Side-chain changes in a minibinder against IbpA

The target is IbpA from Thermoactinomycetaceae, a molecular chaperone of the HSP20 family of small heat shock proteins. Its site comprises a helical stretch and neighbouring strands and loops, which a 91-residue binder contacts through two helices.

Target sequence: MLRPWLAKGPEDWVGEIFLQMQRLSQELEQNRIHGDFYQKDGMLIVMIEIPGLRERHEIDVRVEGQILIVRGTTGSTDSVEESAFVYEMLLPGKVEVSRMETHADPTDRMLTIRLPLM

Starting binder: VRVRRARDRRERRAASAAAREERRLKEELMALAGYIIRLLRALLAEIKRAPGEERREIRREAKRIVDRKMEEFKRLYRRLWNVIEALERLQ

A model of the two together, with the target as the first chain:
């Protein structure tokens, strides 16, 4: 079954399968960062739950070669020190990076990234 | 008119080659993904069976192996996007 919102670009199965591989890899690292994405109204919505998320300015969000890269530091719920993290996601289609919007919600420990689809 | 017809034929041949390369790359990505998933599951099972004092080292080795394969997957993905962009320019 085709995904019609990905008319130009790799089929979204690549993004989905990478997300599955990423989830298994997180089990190796005992890292609790969980990401997912969906499309709505021509937007790619990426939601990443990051334990210890604090402020947006501590998070660097970039797109390089159709790969979404999120870098930052977190505080553990029971740790006295911060730890660095990198989270990657393969984008399922072409996006307009110049219009990227990001929002960090420390209460929900959620980073939301909105990318217009091209 | 003859110049335009020759150009059109060359563009159709290039588009066909790009479409074949796209299929090949998708097949490679699917195969590598299957390998990586099986690898991850085997490594996680090995970690669960290992004595507690060995788990940290086994996990570190597993991470190195998996990271290397994930980098291979990302390289193929970037190549696929390049082919798709080239195909779009021909159409």

All structures and changes in binding described here are computed, not measured. Each design is made from and compared with the incumbent, the best sequence so far. Every change is in the binder.

Design 1. The sequence containing A33E, K63Y and K74V is predicted to bind much more loosely, and no reliable complex emerges. In the incumbent, Ala33 rests on target Ile17, while Lys63 and Lys74 form salt bridges with target Glu29 and Glu88. Removing both bridges and placing a charge beside a nonpolar residue could each contribute.

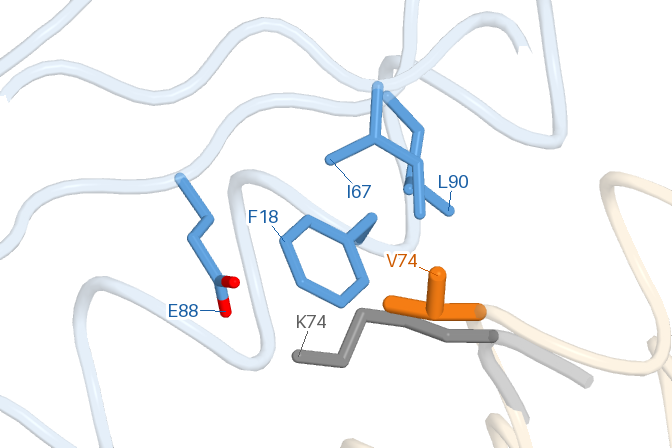
K74V laid onto the earlier design's pose near target Phe18, Ile67 and Glu88, with the old side chain gray, the new one orange and target residues blue. The close-ups each come from a single predicted structure, whose polar contacts are dashed; some don't hold up in repeat predictions, and the text doesn't count them.

Design 2. The affinity of the I37L and L40Q variant is estimated to be higher than the incumbent's. In the first helix, Leu37 keeps isoleucine's contacts with target Gln20 and Met21 but loses Ile17. Gln40 gives up leucine's contact with target Leu28, still lies against Met21 and Leu24, and adds hydrogen bonds to Ser25 and the Met21 backbone. These bonds plausibly explain the gain, although neither change is isolated. Both are carried forward.

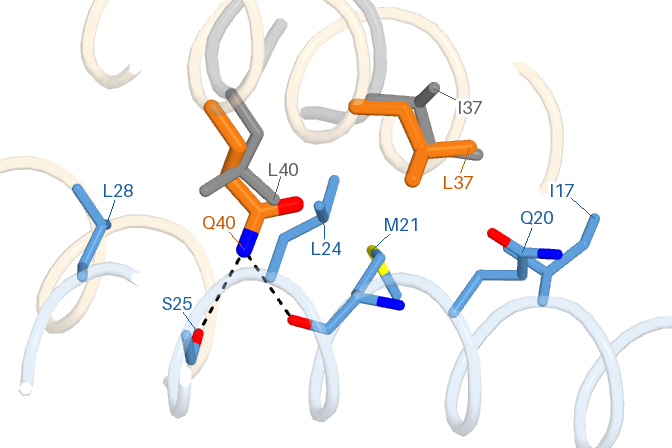
L40Q and I37L with target Ile17, Gln20, Met21, Leu24, Ser25 and Leu28.

Design 3. Carrying Q40E, F73D and E85L, the binder is expected to attach far less firmly, with no dependable pose. Aspartate puts a charge where Phe73 sits among the target's nonpolar Val14, Phe18, Met21 and Leu90, which is probably costly. Glutamate also lacks the amide that lets Gln40 donate a hydrogen bond to the target backbone, and Leu85 removes an acid beside target Lys94.

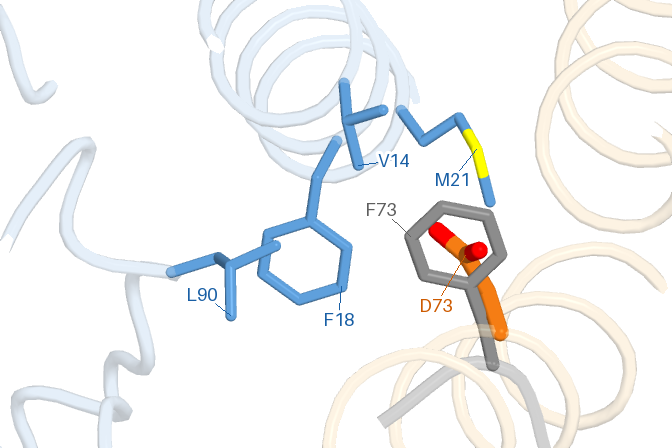
F73D with target Val14, Phe18, Met21 and Leu90.

Design 4. The sequence containing K26L and K63E binds much more loosely in the prediction, and its placement is uncertain. The incumbent's Lys26 and Lys63 pair with target Glu11 and Glu29, at opposite ends of the helical stretch. Leucine cannot form the first bridge, and glutamate may turn the second into a repulsion.

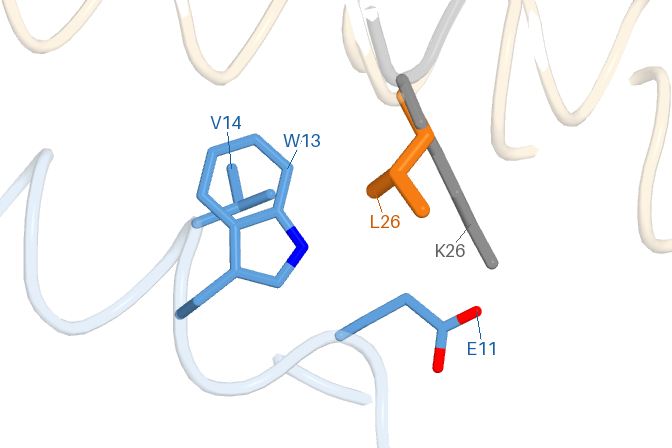
K26L laid onto the earlier design's pose, with target Glu11, Trp13 and Val14.

Design 5. For the R41A, K48R and R59H variant, estimated affinity is far below the incumbent's. Arg59, in the second helix, hydrogen-bonds to the backbone of target Glu27 and Leu28; the shorter histidine keeps only the Leu28 bond. Binder Gln40 also loses its bond to target Ser25. Positions 41 and 48 have little or no target contact, so the lost bonds are the likelier cause.

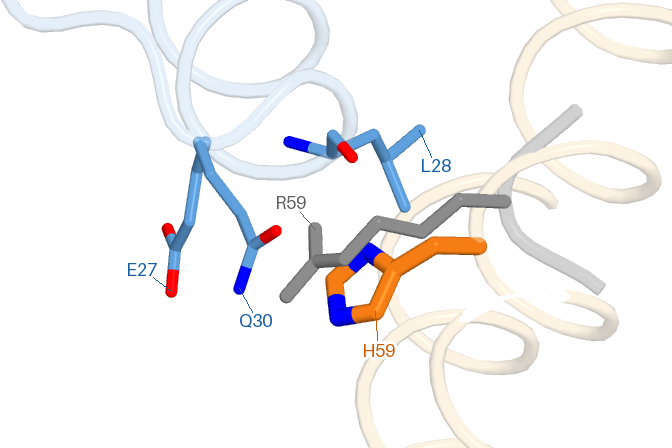
R59H with target Glu27, Leu28 and Gln30.

Design 6. With V66F and Y77V, the binder is predicted to attach much less firmly and cannot be placed with confidence. Tyr77 lies against target Val14, Gln66 and Leu90 and hydrogen-bonds to the Leu91 backbone, whereas valine has neither the reach nor the hydroxyl. Phenylalanine may also crowd target Leu28, which Val66 already touches.

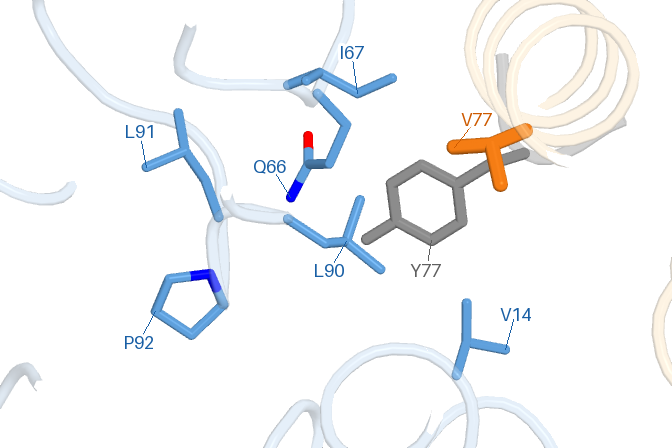
Y77V with target Val14, Gln66, Leu90 and Leu91.

Design 7. The sequence containing L37I and M70L is computed to bind more loosely. Ile37 keeps target Met21 and trades Gln20 for Leu24, which binder Leu44 no longer touches. Met70 spans target Phe18 and Met21, but leucine reaches only Met21, suggesting that a longer, flexible chain suits this position.

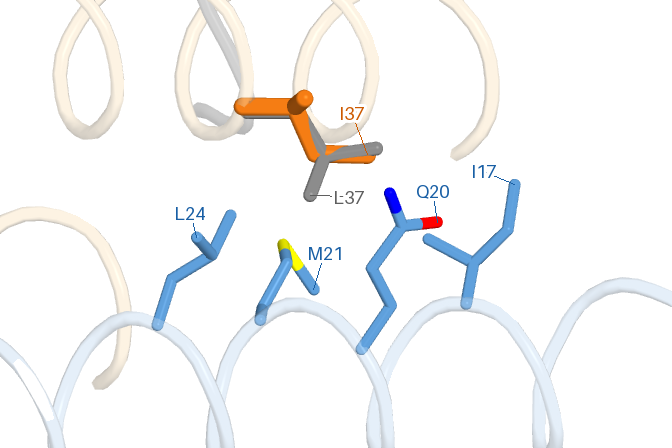
L37I with target Ile17, Gln20, Met21 and Leu24.

Design 8. The L37H and R59H variant has a much lower estimated affinity than the incumbent, and its docking is unresolved. A polar ring replaces the leucine lying on target Gln20 and Met21. Histidine again displaces Arg59 and its bonds to the target backbone, a possible common cause with design 5.

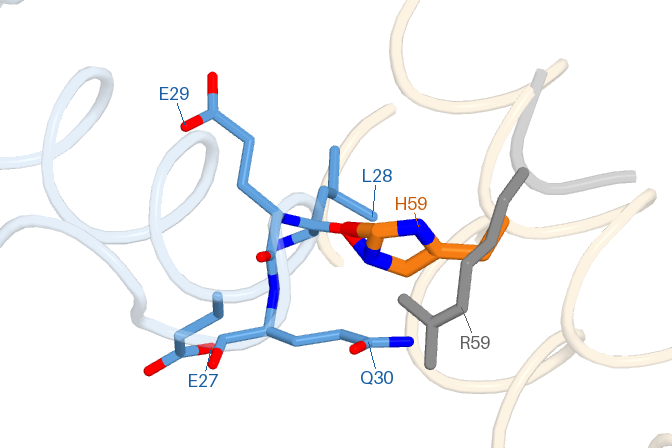
R59H with target Glu27, Leu28, Glu29 and Gln30.

Design 9. Carrying I47L, F73W and Y77M, the binder is expected to attach less firmly. Trp73 retains phenylalanine's contacts with target Val14, Phe18 and Met21 but loses Leu90. Met77 keeps only target Val14, giving up tyrosine's contacts with Gln66 and Leu90 and its backbone bond to Leu91. Position 47 only grazes target Leu28 either way, so a weaker hold around Leu90 seems the better explanation.

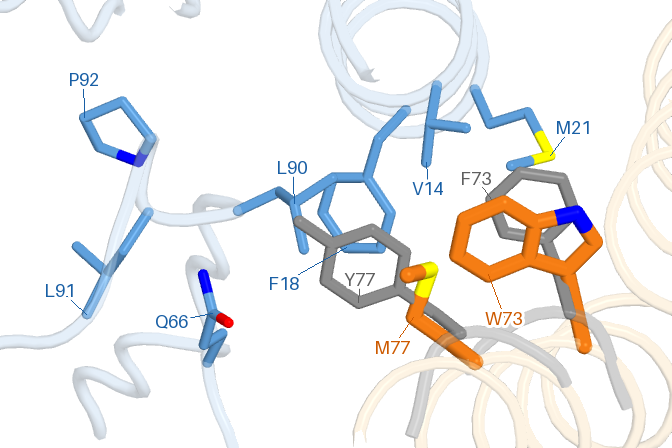
F73W and Y77M with target Val14, Phe18, Met21, Gln66, Leu90 and Leu91.

Design 10. The sequence containing K26M and K74L is predicted to bind more loosely. Met26 exchanges the salt bridge to target Glu11 for contact with Trp13. Leu74 touches target Phe18, Ile67 and Glu88 as lysine does, but cannot pair with the acid. Nonpolar contact apparently does not compensate for the lost charge pairs.

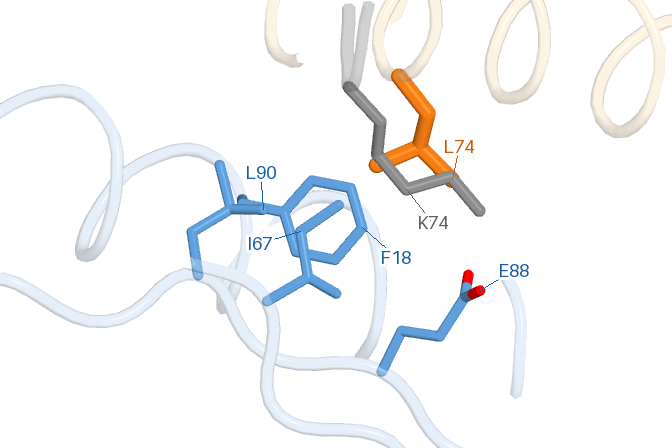
K74L with target Phe18, Ile67, Glu88 and Leu90.

Design 11. The affinity of the A62W, F73M and K74H variant is estimated to be far lower than the incumbent's, and no convincing complex forms. Tryptophan adds bulk where Ala62 just reaches target Leu28. Methionine removes the ring lying against target Phe18, and mostly neutral histidine is a poor substitute in the Glu88 bridge. Any of these could be responsible.

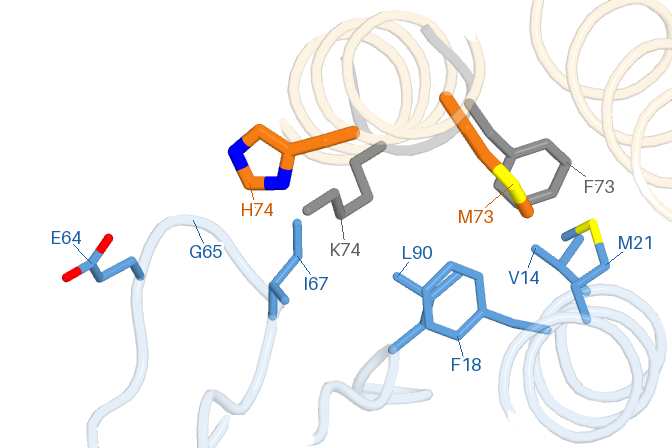
K74H and F73M laid onto the earlier design's pose, with target Val14, Phe18, Met21, Ile67 and Leu90.

Design 12. With Q40I and L44I, the binder attaches less firmly in the model. Ile40 touches target Leu24 and Ser25 but cannot make glutamine's side-chain hydrogen bonds. Ile44 loses target Leu28, and binder Arg59 loses its bond to that residue's backbone. The result is consistent with design 2, in which glutamine also outperforms a nonpolar residue at position 40, though neither comparison isolates it.

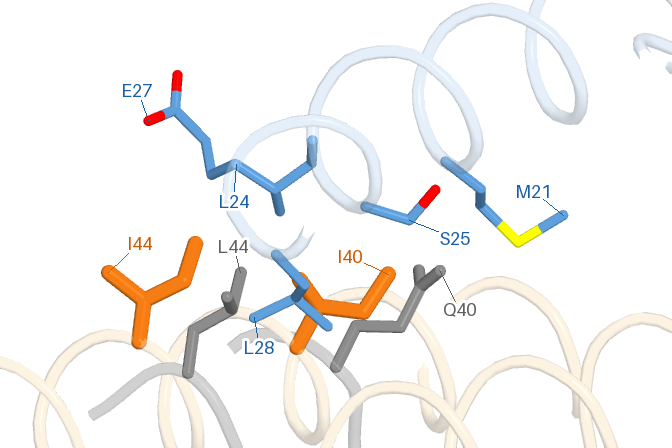
Q40I and L44I with target Met21, Leu24, Ser25, Glu27 and Leu28.

Design 13. The sequence containing R2K, L37I and Q91H is predicted to bind more tightly, and it becomes the incumbent. Ile37 adds target Ile17 and Leu24 to leucine's contacts with Gln20 and Met21, while binder positions 2 and 91 have no lasting target contact. The broader packing may explain the gain. If so, the loss in design 7 probably reflects M70L, but L37I is never tested alone.

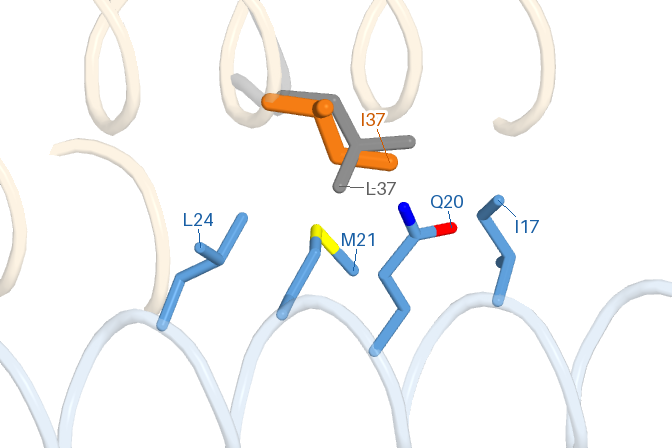
L37I with target Ile17, Gln20, Met21 and Leu24.

Design 14. The estimated affinity of the A33G, G34Y and I36T variant is close to the incumbent's, and the incumbent is retained. Gly33 largely gives up alanine's contacts with target Ile17 and Met21, but Tyr34 reaches Ile17 where glycine does not, and Thr36 touches Met21 as isoleucine does. Gains and losses may cancel.

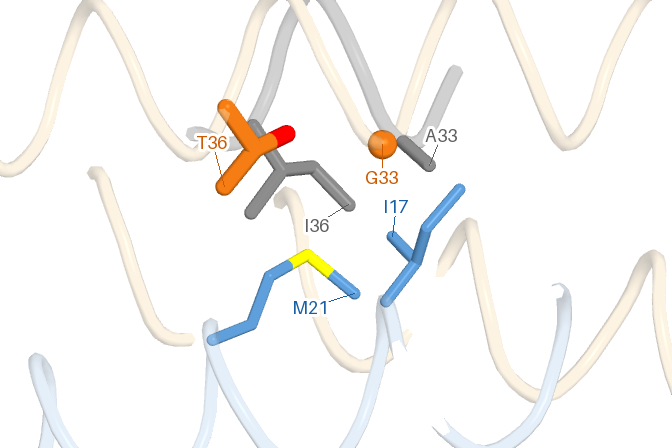
A33G and I36T with target Ile17 and Met21.

Design 15. Carrying R59H, F73N and K74E, the binder is expected to attach far less firmly, and its position on the target is unsettled. Besides losing Arg59, it places polar asparagine against target Val14, Phe18 and Met21 and turns the partner of Glu88 into another acid. Each change is a plausible liability.

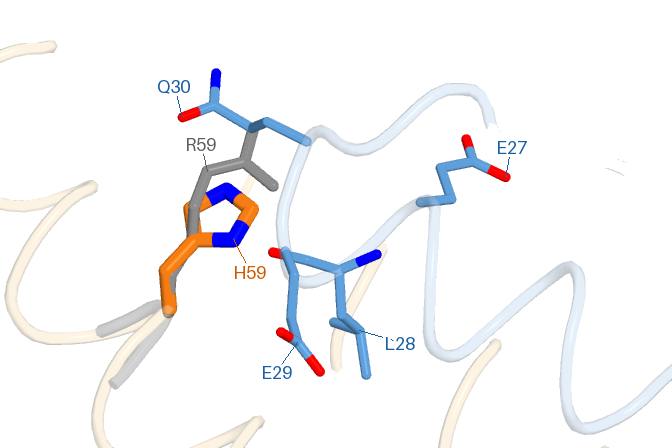
R59H laid onto the earlier design's pose, with target Glu27, Leu28, Glu29 and Gln30.

Design 16. The sequence containing K26H and E85D is computed to bind more loosely. His26 touches target Pro10 instead of bridging to Glu11. The shorter Asp85 keeps the salt bridge to target Lys94 but loses its packing there. Binder Ala33 and Ile37 also lose target Ile17, so the missing Glu11 bridge may be only part of the cause.

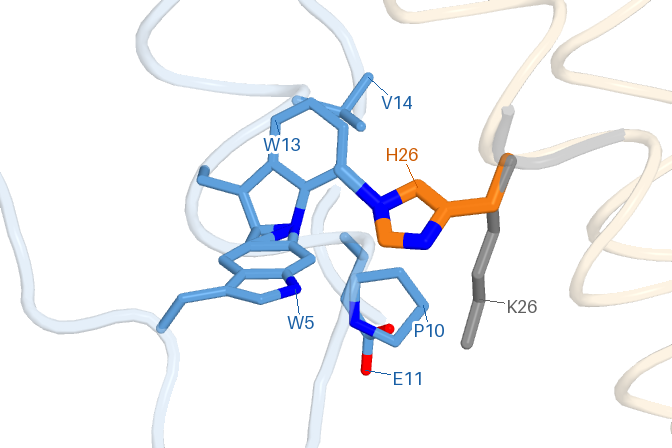
K26H with target Pro10, Glu11, Trp13 and Val14.

Design 17. For the A33M, R41T and R59D variant, estimated affinity is much lower than the incumbent's, with no trustworthy pose. Methionine may be too large for the space Ala33 fills against target Ile17 and Met21. Aspartate cannot donate arginine's hydrogen bonds to the target backbone and brings negative charge near Glu27 and Glu29. Arg41 is only marginally in contact.

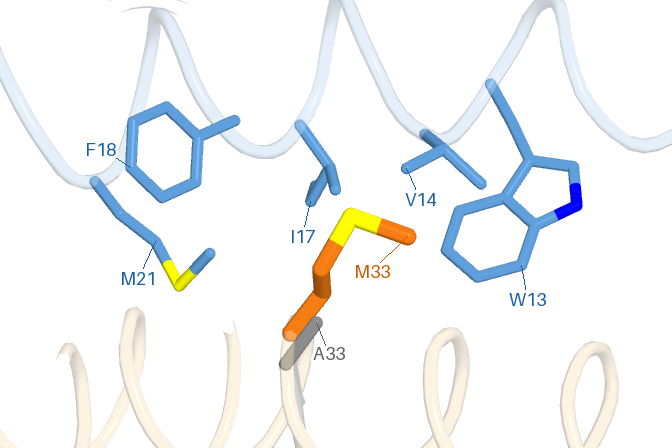
A33M laid onto the earlier design's pose, with target Trp13, Ile17 and Met21.

Design 18. With L29F, L43A and K63V, the binder is predicted to attach much less firmly. Phe29 gains target Val14 and Leu90, where leucine only brushes Trp13. Val63 keeps target Glu29 and adds Leu28, and position 43 remains peripheral. However, binder Ala33 loses target Ile17 and Met21, and Ile37 loses Ile17. The new ring may displace the first helix, and the lost positive charge beside target Glu29 may also matter.

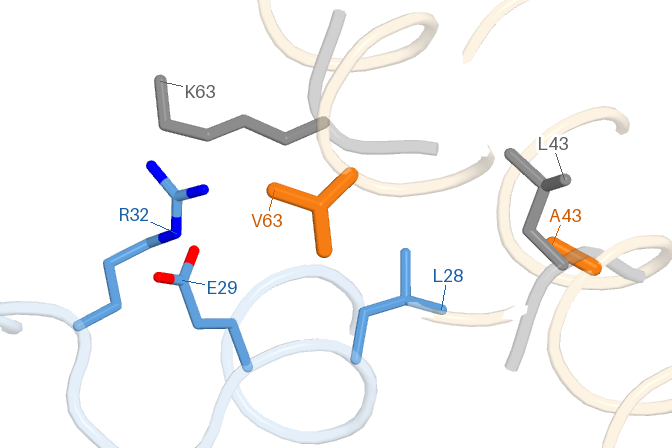
K63V and L43A with target Leu28, Glu29 and Arg32.

Design 19. The sequence containing A15D and R41K is predicted to bind more loosely. Position 15 stays off the interface, and Lys41 grazes target Leu24 where arginine grazes both Gln20 and Leu24. Binder Glu85 loses its packing on target Lys94, while Phe73 gains Leu90. These small shifts do not clearly explain the result.

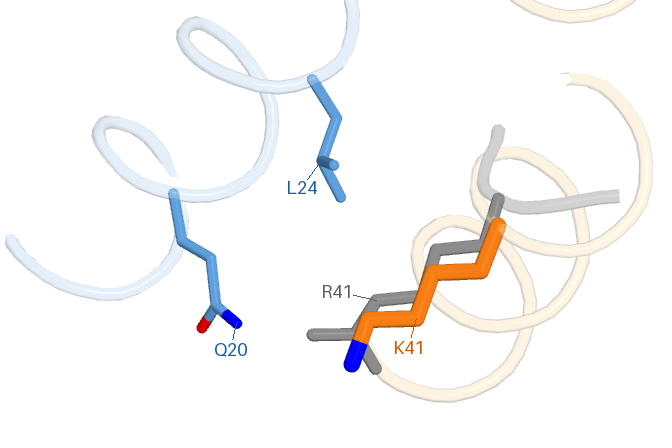
R41K with target Gln20 and Leu24.

Design 13 is the best overall, with a confidently modelled interface and tighter predicted binding than the start. It differs from the start by R2K, L40Q and Q91H, since position 37 has returned to isoleucine. Of these, only Gln40 contacts the target.

Final binder: VKVRRARDRRERRAASAAAREERRLKEELMALAGYIIRLQRALLAEIKRAPGEERREIRREAKRIVDRKMEEFKRLYRRLWNVIEALERLH

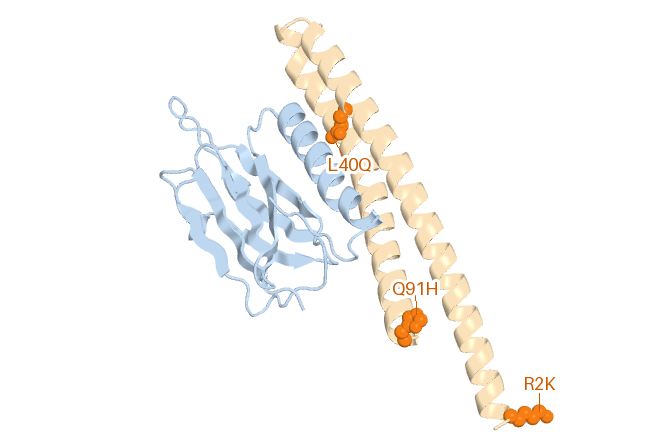
The final complex, with the target pale blue, the binder pale orange and side chains that differ from the start shown as orange spheres.

The predictions favor a nonpolar core over the target's Val14, Ile17, Phe18, Met21 and Leu24, supplied by binder Ile37, Met70 and Phe73 with a small residue at position 33. Binder Leu44 and Val66 cover target Leu28. They also favor hydrogen-bond donors that reach the target backbone: Gln40 to Met21, with a further bond to Ser25, Arg59 to Glu27 and Leu28, and Tyr77 to Leu91. Around the core, they favor complementary charges, with binder Lys26, Lys63 and Lys74 facing target Glu11, Glu29 and Glu88, and binder Glu85 facing target Lys94.

The predictions argue against polar residues at binder position 73, acids beside the target's glutamates, replacement of those lysines, shorter side chains at 59 or 77, and added bulk at 33, 62 or 66. Because every design combines changes, these preferences are inferences, best supported at positions 26, 59, 63, 73 and 74, where varied replacements repeatedly accompany weaker predicted binding.